Reshaping a minibinder against an Aquincola Hcp protein

The starting design is a helical, 64-residue minibinder that rests against loops and strands of its target, an Hcp family type VI secretion system effector from Aquincola.

Target sequence: MAKGDMHLRIEGKSTGAIRGESNVASHIGEIEVKEWSWGMAAASGLGGAGTASRAALSELRLTKGVDSASTALMAVMRNNEQIKKAVLSVRKSGGAPAIDYLQVTIERGRITAFDIGTESPDSPVLVERIAIAFEKIDVTYSAQDEKGAKKAASSFSAEITG

Starting binder: MSLEEKIREAARKYGVDPEELRRFVERKAEEGDPYLLELMDDEFDHLEQFRAYVEWYYVVPRRR

Predicted starting complex, target first:
């Protein structure tokens, strides 16, 4: 993934929009994301596809650089503030026009982990890692035609209460 | 693969003390993380997801 291809828009229930430093069109003021992951796991003998009650969902896990959002996110976690909504957007590397082909939206979340440090013992680059638990997730995939226009989208949703 | 085998494999891969890793995993399970509880299931492997979980929540924070 090239720099500037992944962005997080995040809104705290009390804090409101938590702004980063991105200058990428359509993502101005969002948080640039370096890495992320999310997944589900279920007992294979129970056939978890299509039944949210059987699959356990991971938290949304993200890595970012230090930016203007950092101290607000520290406060959100320290105060256990609910995250009303967060949208992770992924665009195709090097595309023109670039569209977001994958969007992950979580609702009613909480930051459960925050740490900051150097990327590795040999690097002066600082990274922050954030895990966000949530009650609802939506994942949307959008294909793009040969002219760069957005094609039909497909989506997945799950809502959990525990 | 048993939970003990998963712990030993992850500890070997990331060069960490398997007993300290075991205590971490057990503590996280006691906190009620349903995703981790599923990854700990002896009946199904989940080894790659278990290793990624360990790397993200245990290994990386202690390496910096």
């Amino acid at each position: 993934m090239a720099k500037g291809d992944m962005h997080l828009r995040i809104e705290g229930k009390s804090t409101g929009a938590i702004r980063g430093e991105s200058n990428v069109a359509s993502h101005i003021g969002e948080i640039e994301v370096k890495e992320w992951s999310w997944g589900m796991a279920a007992a294979s003998g129970l056939g978890g596809a299509g039944t949210a009650s059987r699959a356990a969902l991971s938290e949304l896990r993200l890595t970012k650089g230090v930016d203007s959002a950092s101290t607000a996110l520290m406060a959100v976690m320290r105060n256990n503030e609910q995250i009303k909504k967060a949208v992770l957007s992924v665009r195709k590397s090097g595309g023109a026009p670039a569209i977001d082909y994958l969007q992950v939206t979580i609702e009613r979340g909480r930051i459960t982990a925050f740490d900051i440090g150097t990327e590795s013992p040999d690097s002066p680059v600082l990274v922050e890692r954030i895990a966000i638990a949530f009650e609802k997730i939506d994942v949307t995939y959008s294909a793009q035609d040969e002219k760069g226009a957005k094609k039909a989208a497909s989506s997945f949703s799950a809502e959990i209460t525990g | 693969m048993s939970l003990e085998e998963k712990i030993r494999e992850a500890a070997r891969k990331y060069g960490v003390d398997p007993e300290e890793l075991r205590r971490f995993v057990e503590r996280k399970a006691e906190e009620g993380d349903p995703y981790l509880l599923e990854l700990m299931d002896d009946e199904f492997d989940h080894l790659e997801q278990f290793r990624a979980y360990v790397e993200w929540y245990y290994v990386v924070p202690r390496r910096r």

The binder's third helix and the following loop lie along a target loop running from Met40 to Gly45. Its fourth helix crosses the target's strands, meeting target Arg61, Arg129 and Ala131, and its tail reaches target Asp115. Every complex here is modeled, so structures and binding outcomes alike are predictions, not measurements.

Each design mutates the current lead, initially the starting design. Residues belong to the binder unless labeled as the target's.

Design 1. Q: Phe44 rests on target Ala43, Ser44 and Gly45, and Trp56 on target Arg61 and Arg129. Is the binder with p.Phe44Asp + p.Trp56Glu predicted to be weaker or stronger? A: Much weaker, with no reliable placement on the target. Losing the ring against the arginines may matter, though the two mutations cannot be separated.

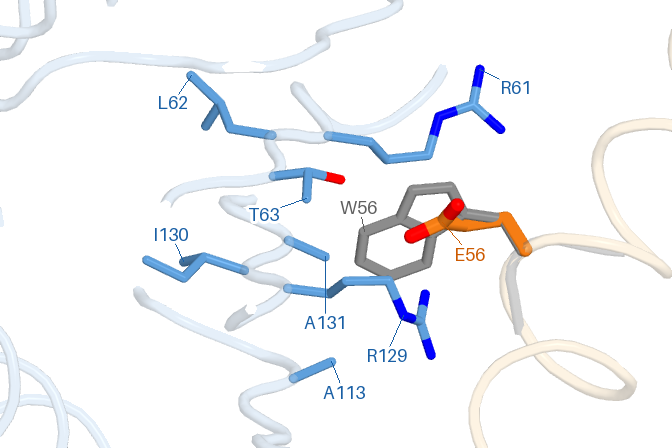
p.Trp56Glu overlaid on the lead's pose near target Arg61 and Arg129, with the old side chain gray, the new one orange and target residues blue. Here and below, any dashes link polar atoms that lie close in one sampled model; only those that persist from model to model count as bonds in the text.

Design 2. Q: Glu38 touches target Ala41 and Ala42 and hydrogen-bonds to the target's Ala43 backbone, while Trp56 covers the arginines. With p.Glu38Lys + p.Trp56Glu, does the modeled binder become less sticky? A: Yes, far less, and its position is uncertain. Glutamate complements arginine's charge, but may be a poor substitute for a broad aromatic face.

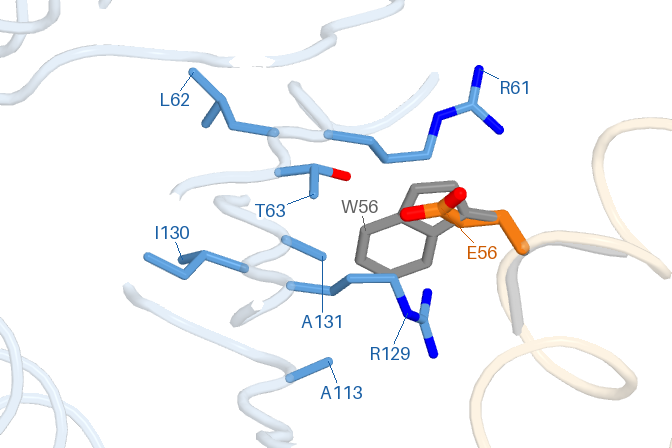
p.Trp56Glu overlaid on the lead's pose, beside target Arg61, Arg129 and Ala131.

Design 3. Q: Phe44 meets the target loop, and Val60 leans on target Arg129. Would p.Phe44Asp + p.Val60Lys be a predicted gain or loss for binding? A: A large loss. No dependable complex emerges, but lysine beside a positively charged arginine is a plausible liability.

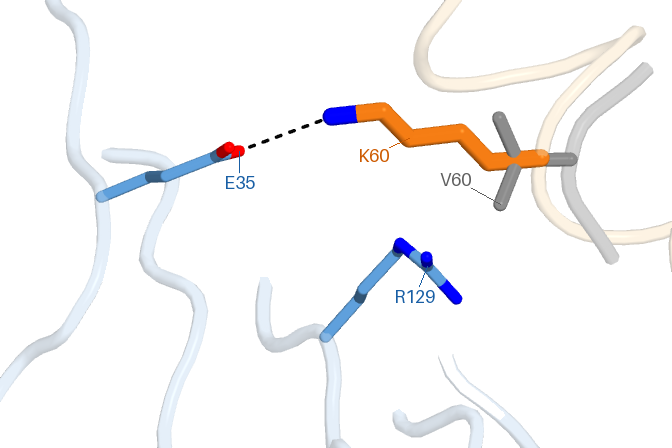
p.Val60Lys with target Glu35 and Arg129.

Design 4. Q: Glu38 holds the target loop, while Tyr57 hydrogen-bonds to target Glu59 and touches target Arg61 and Ala131. Is p.Glu38Lys + p.Tyr57Phe bad news for predicted binding? A: Yes, very bad, leaving no trustworthy contacts. Phenylalanine lacks tyrosine's hydrogen-bonding hydroxyl, and lysine may suit the loop poorly.

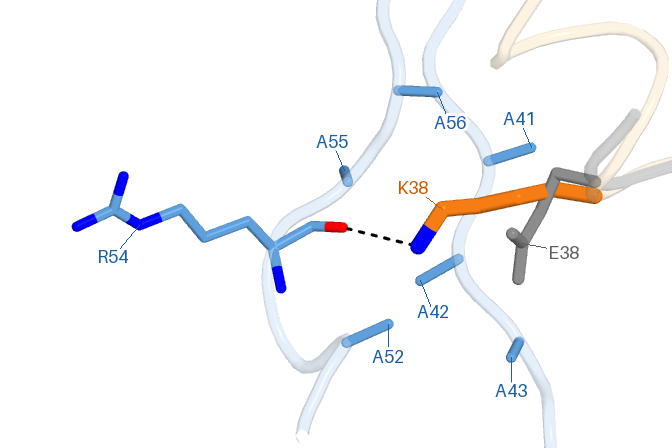
p.Glu38Lys beside target Ala41, Ala42, Ala43 and Arg54.

Design 5. Q: Leu39 only grazes target Ala41, and Pro61 sits against target Arg129. Weaker or stronger in the prediction: p.Leu39Met + p.Pro61Asp? A: Much weaker, without a settled pose. Replacing proline's rigid ring could alter the end of the fourth helix, though methionine may contribute too.

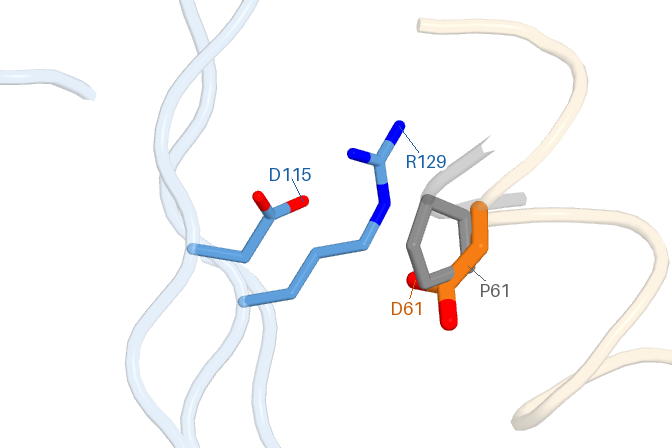
p.Pro61Asp near target Asp115 and Arg129.

Design 6. Q: Tyr53 brushes target Arg61, and Arg64 forms a salt bridge with target Asp115. Is the p.Tyr53Phe + p.Arg64Ser variant expected to be less sticky? A: Yes, less sticky. Its placement is unclear, but serine cannot make that salt bridge, which may explain part of the decline.

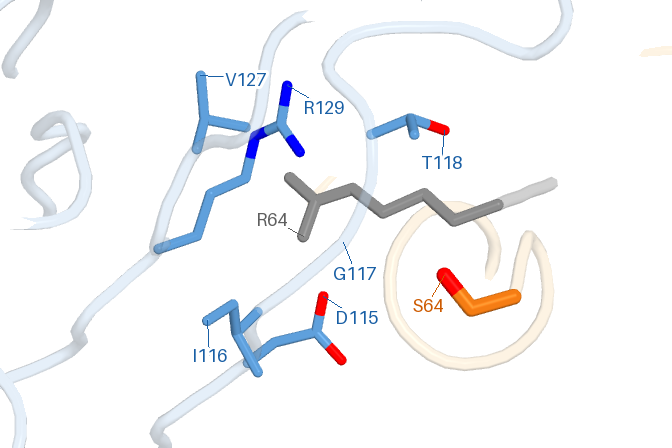
p.Arg64Ser near target Asp115, Ile116 and Gly117.

Design 7. Q: Leu39 skims target Ala41, and Pro61 contacts target Arg129. Would p.Leu39Ile + p.Pro61Val be a gain or a loss? A: A predicted loss, with no convincing bound arrangement. Both replacements remain nonpolar, suggesting that shape or backbone geometry matters at one or both sites.

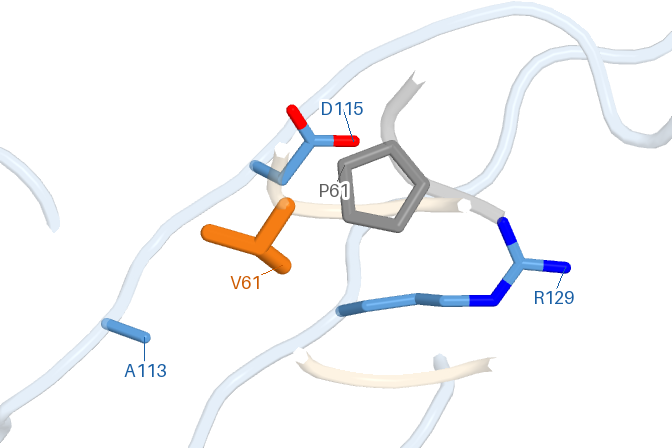
p.Pro61Val with target Ala113, Asp115 and Arg129.

Design 8. Q: Glu38 lies along the target's alanines, and Pro61 against target Arg129. Is p.Glu38Gln + p.Pro61Ala bad news? A: Yes, predicted binding falls, and the interface is unresolved. Three different proline replacements have now accompanied losses, which hints at a role for its ring, though none is tested alone.

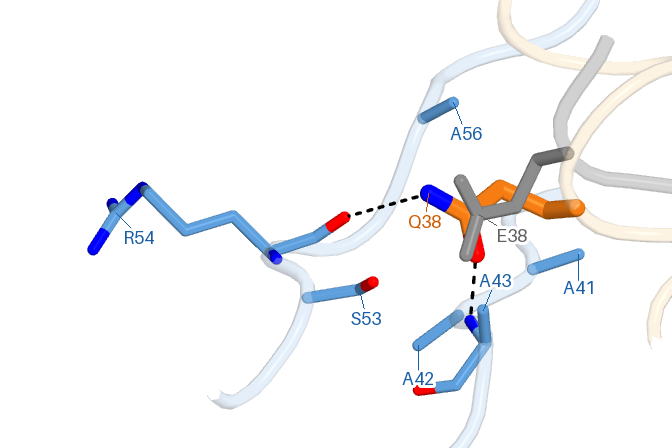
p.Glu38Gln beside target Ala41, Ala42 and Ala43.

Design 9. Q: Tyr57 bonds to target Glu59, and Arg64 pairs with target Asp115. Weaker or stronger: modeled binding with p.Tyr57Asp + p.Arg64Lys? A: Far weaker, with no credible pose. Lysine preserves the positive charge, so suspicion falls more on aspartate, which removes a ring and could repel target Glu59.

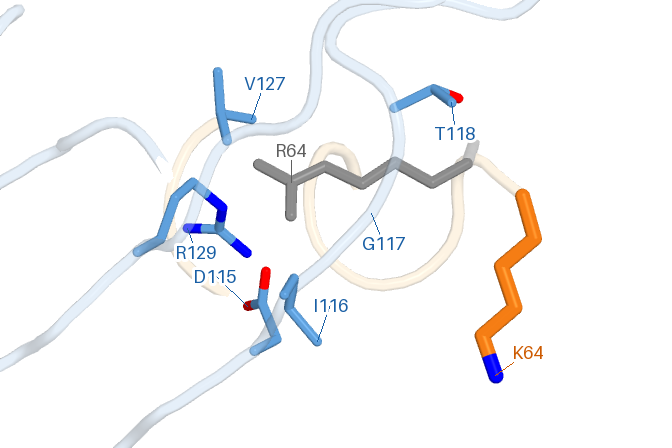
p.Arg64Lys overlaid on the lead's pose, near target Asp115 and Gly117.

Design 10. Q: Tyr53 lightly touches target Arg61, while Trp56 lies against both target arginines. Does p.Tyr53Arg + p.Trp56Gly make the modeled binder less sticky? A: Yes, much less, and it cannot be placed reliably. Glycine removes the packing surface and may loosen the helix, while the added arginine could repel target Arg61.

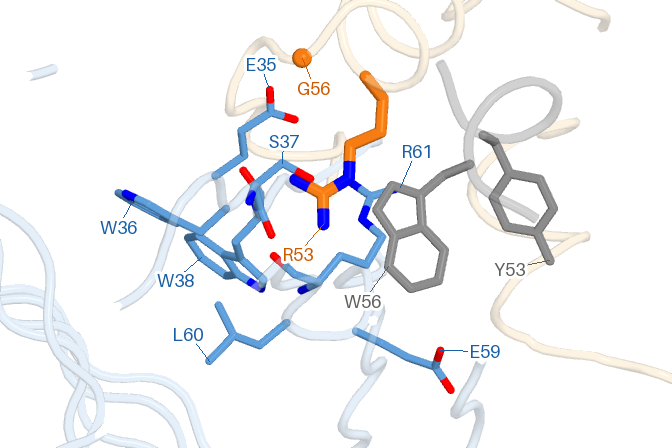
p.Tyr53Arg + p.Trp56Gly overlaid on the lead's pose, near target Glu59 and Arg61.

Design 11. Q: Trp56 touches target Arg61 and, like Val60, target Arg129. Would p.Trp56Phe + p.Val60Phe be a gain or a loss? A: A predicted gain, and this becomes the current lead. Phe56 keeps both arginine contacts and adds target Ile130 and Ala131, while Phe60 spans target Asp115, Val127 and Arg129. Pro61 also reaches target Asp115. Broader packing across the strands seems to outweigh losing position 56's backbone hydrogen bond and Arg64's salt bridge, though neither mutation can claim sole credit.

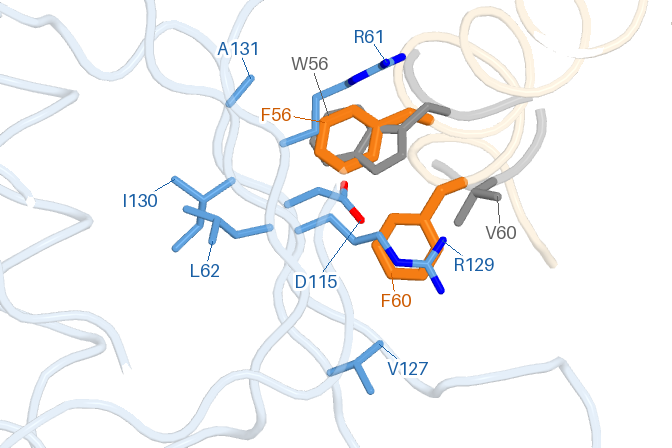
p.Trp56Phe + p.Val60Phe with target Arg61, Val127, Arg129 and Ala131.

Design 12. Q: Leu39 scarcely reaches target Ala41, while Arg63 bonds to the target's Glu119 backbone and touches target Ser120 and Pro121. Is p.Leu39Gly + p.Arg63Gln bad news for computed binding? A: Yes, very bad, with no clear docking position. Glycine may destabilize the third helix, and glutamine's share is unknown.

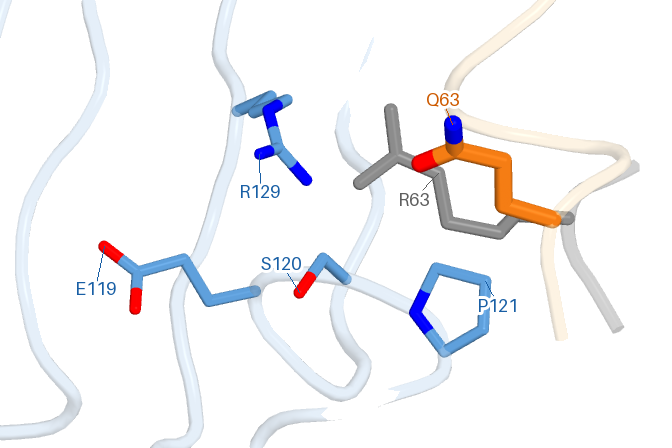
p.Arg63Gln near target Glu119, Ser120 and Pro121.

Design 13. Q: Glu38 contacts the target's alanine stretch, and Tyr57 bonds to target Glu59. Is the binder with p.Glu38Lys + p.Tyr57Val predicted to be weaker or stronger? A: Much weaker, and its contacts are uncertain. Valine offers neither ring nor hydroxyl, and Lys38 again accompanies a large loss, so either could be responsible.

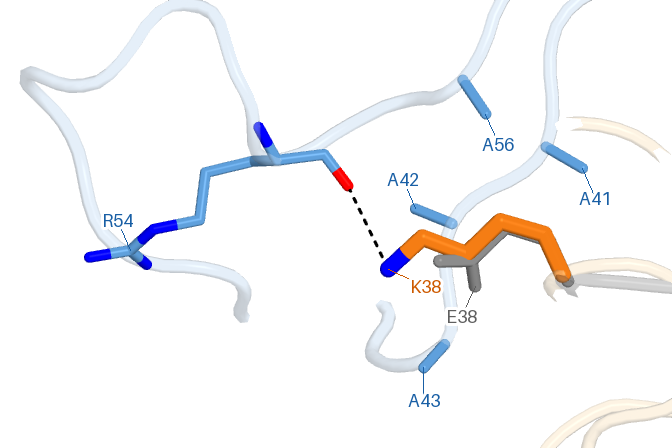
p.Glu38Lys with target Ala41, Ala43 and Arg54.

Design 14. Q: Glu38 covers target Ala41 through Ala43, and Phe44 touches target Ala43 and Ser44. With p.Glu38Asp + p.Phe44Leu, does the binder become less sticky? A: No, it is predicted to be about equally sticky, and the current lead stays. Both replacements preserve the contacts, including the bond to the target's Ala43 backbone, and Tyr35 adds target Ala56. This loop apparently accepts smaller partners.

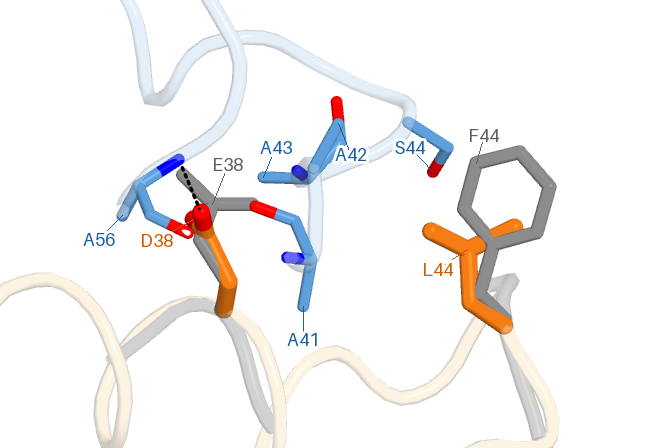
p.Glu38Asp + p.Phe44Leu along target Ala41 through Ser44.

Design 15. Q: Phe44 rests on target Ala43 and Ser44, and Arg63 on target Glu119 through Pro121, close to target Arg129. Would p.Phe44Asp + p.Arg63Met be a gain or a loss? A: A predicted gain, and both mutations join the current lead. Asp44 hydrogen-bonds to the backbone and side chain of target Ser44, and Tyr35 picks up target Ala56. Met63 gives up a backbone bond but still touches target Pro121. New polar bonds and less repulsion from target Arg129 could both help. Asp44's poor showing in designs 1 and 3 may therefore reflect its companion mutations or the earlier lead.

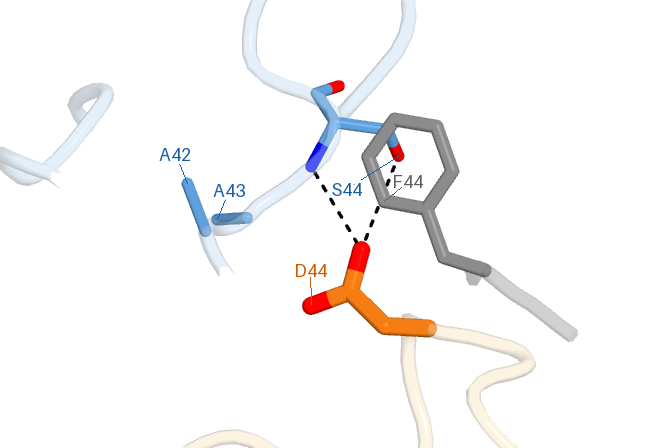
p.Phe44Asp beside target Ala42, Ala43 and Ser44.

Design 16. Q: Glu38 bonds to the target's Ala43 backbone, while Asp41, in the binder's loop, has no consistent target contact. Is p.Glu38Val + p.Asp41Asn bad news? A: No, it is good news for predicted binding, and this becomes the current lead. Val38 loses that bond but sits against target Ala41 and Ala42, Asn41 stays unengaged, and Asp44 adds packing against target Ser44. Valine may suit the nonpolar alanines, or shedding two negative charges near Asp44 may help. The contacts do not settle it.

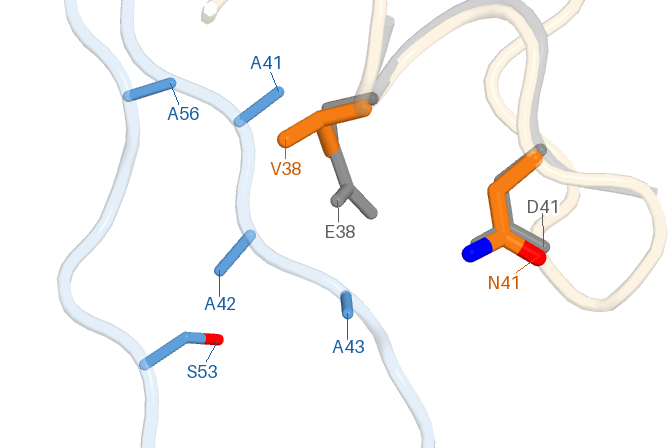
p.Glu38Val + p.Asp41Asn with target Ala41, Ala42 and Ala43.

Design 17. Q: Tyr35 nestles among target Met40, Ala41, Ala56, Leu57 and Ser58, and Tyr57 bonds to target Glu59. Weaker or stronger in the prediction: p.Tyr35Phe + p.Tyr57Phe? A: Weaker. Phe35 keeps the same neighbors, while Phe57 gains target Ala113 but loses the hydrogen bond. Binder Asp33 also ends up near the like-charged target Glu59. The missing hydroxyl at position 57 is the likelier cause.

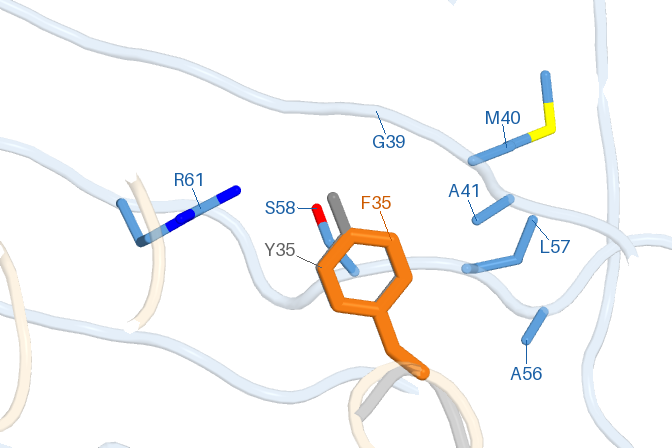
p.Tyr35Phe among target Met40, Ala41, Leu57 and Ser58.

Design 18. Q: Tyr57 bonds to target Glu59, while Arg64 again pairs with target Asp115 in the current lead and bonds to the target's Ile116 backbone. Does p.Tyr57Phe + p.Arg64Glu make the modeled binder less sticky? A: Yes, less sticky. Glu64 finds no lasting partner, Phe57 loses its bond, and Asp33 approaches target Glu59. Gln49 also releases the target's Met40 backbone. Together, these polar changes probably explain the decline.

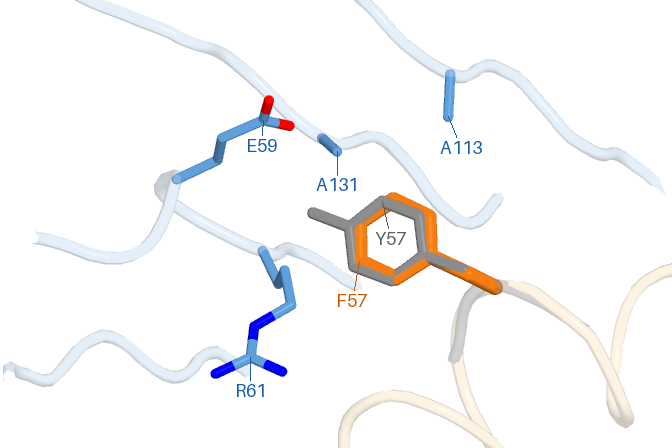
p.Tyr57Phe with target Glu59, Arg61, Ala113 and Ala131.

Design 19. Q: Gln49 hydrogen-bonds to the target's Met40 backbone, and Met63 touches target Pro121. Would p.Gln49Val + p.Met63Tyr be a gain or a loss? A: A large predicted loss. Neither new residue holds a target contact, His46 leaves target Ala41, and Arg64 loses its salt bridge. Glu55 now pairs with target Arg129, and Phe60 regains target Asp115 and Val127, apparently without compensating. Valine's side chain cannot hydrogen-bond, and tyrosine may fit poorly beside the proline.

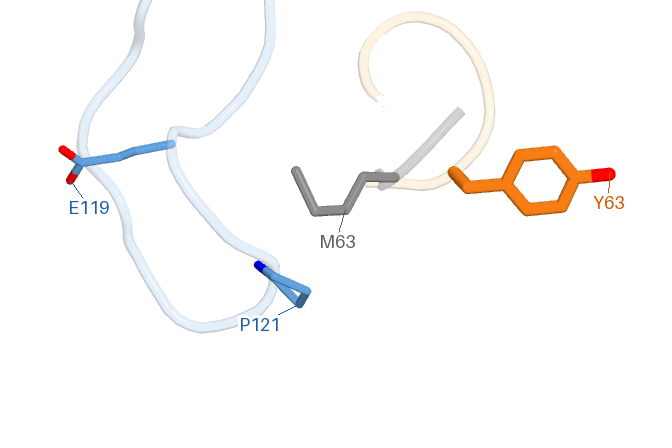
p.Met63Tyr near target Glu119 and Pro121.

The best overall is design 16, predicted to bind far better than the start, with a confidently modeled interface. It carries p.Glu38Val + p.Asp41Asn + p.Phe44Asp + p.Trp56Phe + p.Val60Phe + p.Arg63Met.

Final binder: MSLEEKIREAARKYGVDPEELRRFVERKAEEGDPYLLVLMNDEDDHLEQFRAYVEFYYVFPRMR

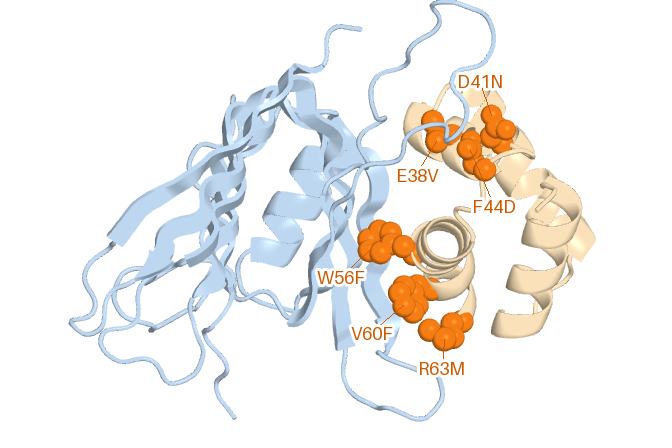
The final complex, with the target pale blue, the binder pale orange and side chains that differ from the start as orange spheres.

So what does this target want? Mutations come in pairs throughout, so individual preferences remain inferences. Over the strands, the predictions favor aromatic packing: phenylalanines at binder positions 56 and 60 against target Arg129, and Tyr57 against target Arg61 with its hydroxyl bonded to target Glu59. Nearby, they favor keeping Pro61, a flexible nonpolar Met63 against target Pro121, and a positive Arg64 for target Asp115.

Along the target's alanine-rich loop, they favor a ring at binder position 35, a compact valine at 38 paired with neutral Asn41, and hydrogen bonds from Asp44, His46 and Gln49 to the target backbone.

The predictions discourage lysine at binder positions 38 or 60, glycine in the contacting helices, and removing the rings at 56, 57 or 61. Although the target presents two central arginines, designs that offer them acids at 56 or 61 fare poorly, and the best modeled binder covers them with rings.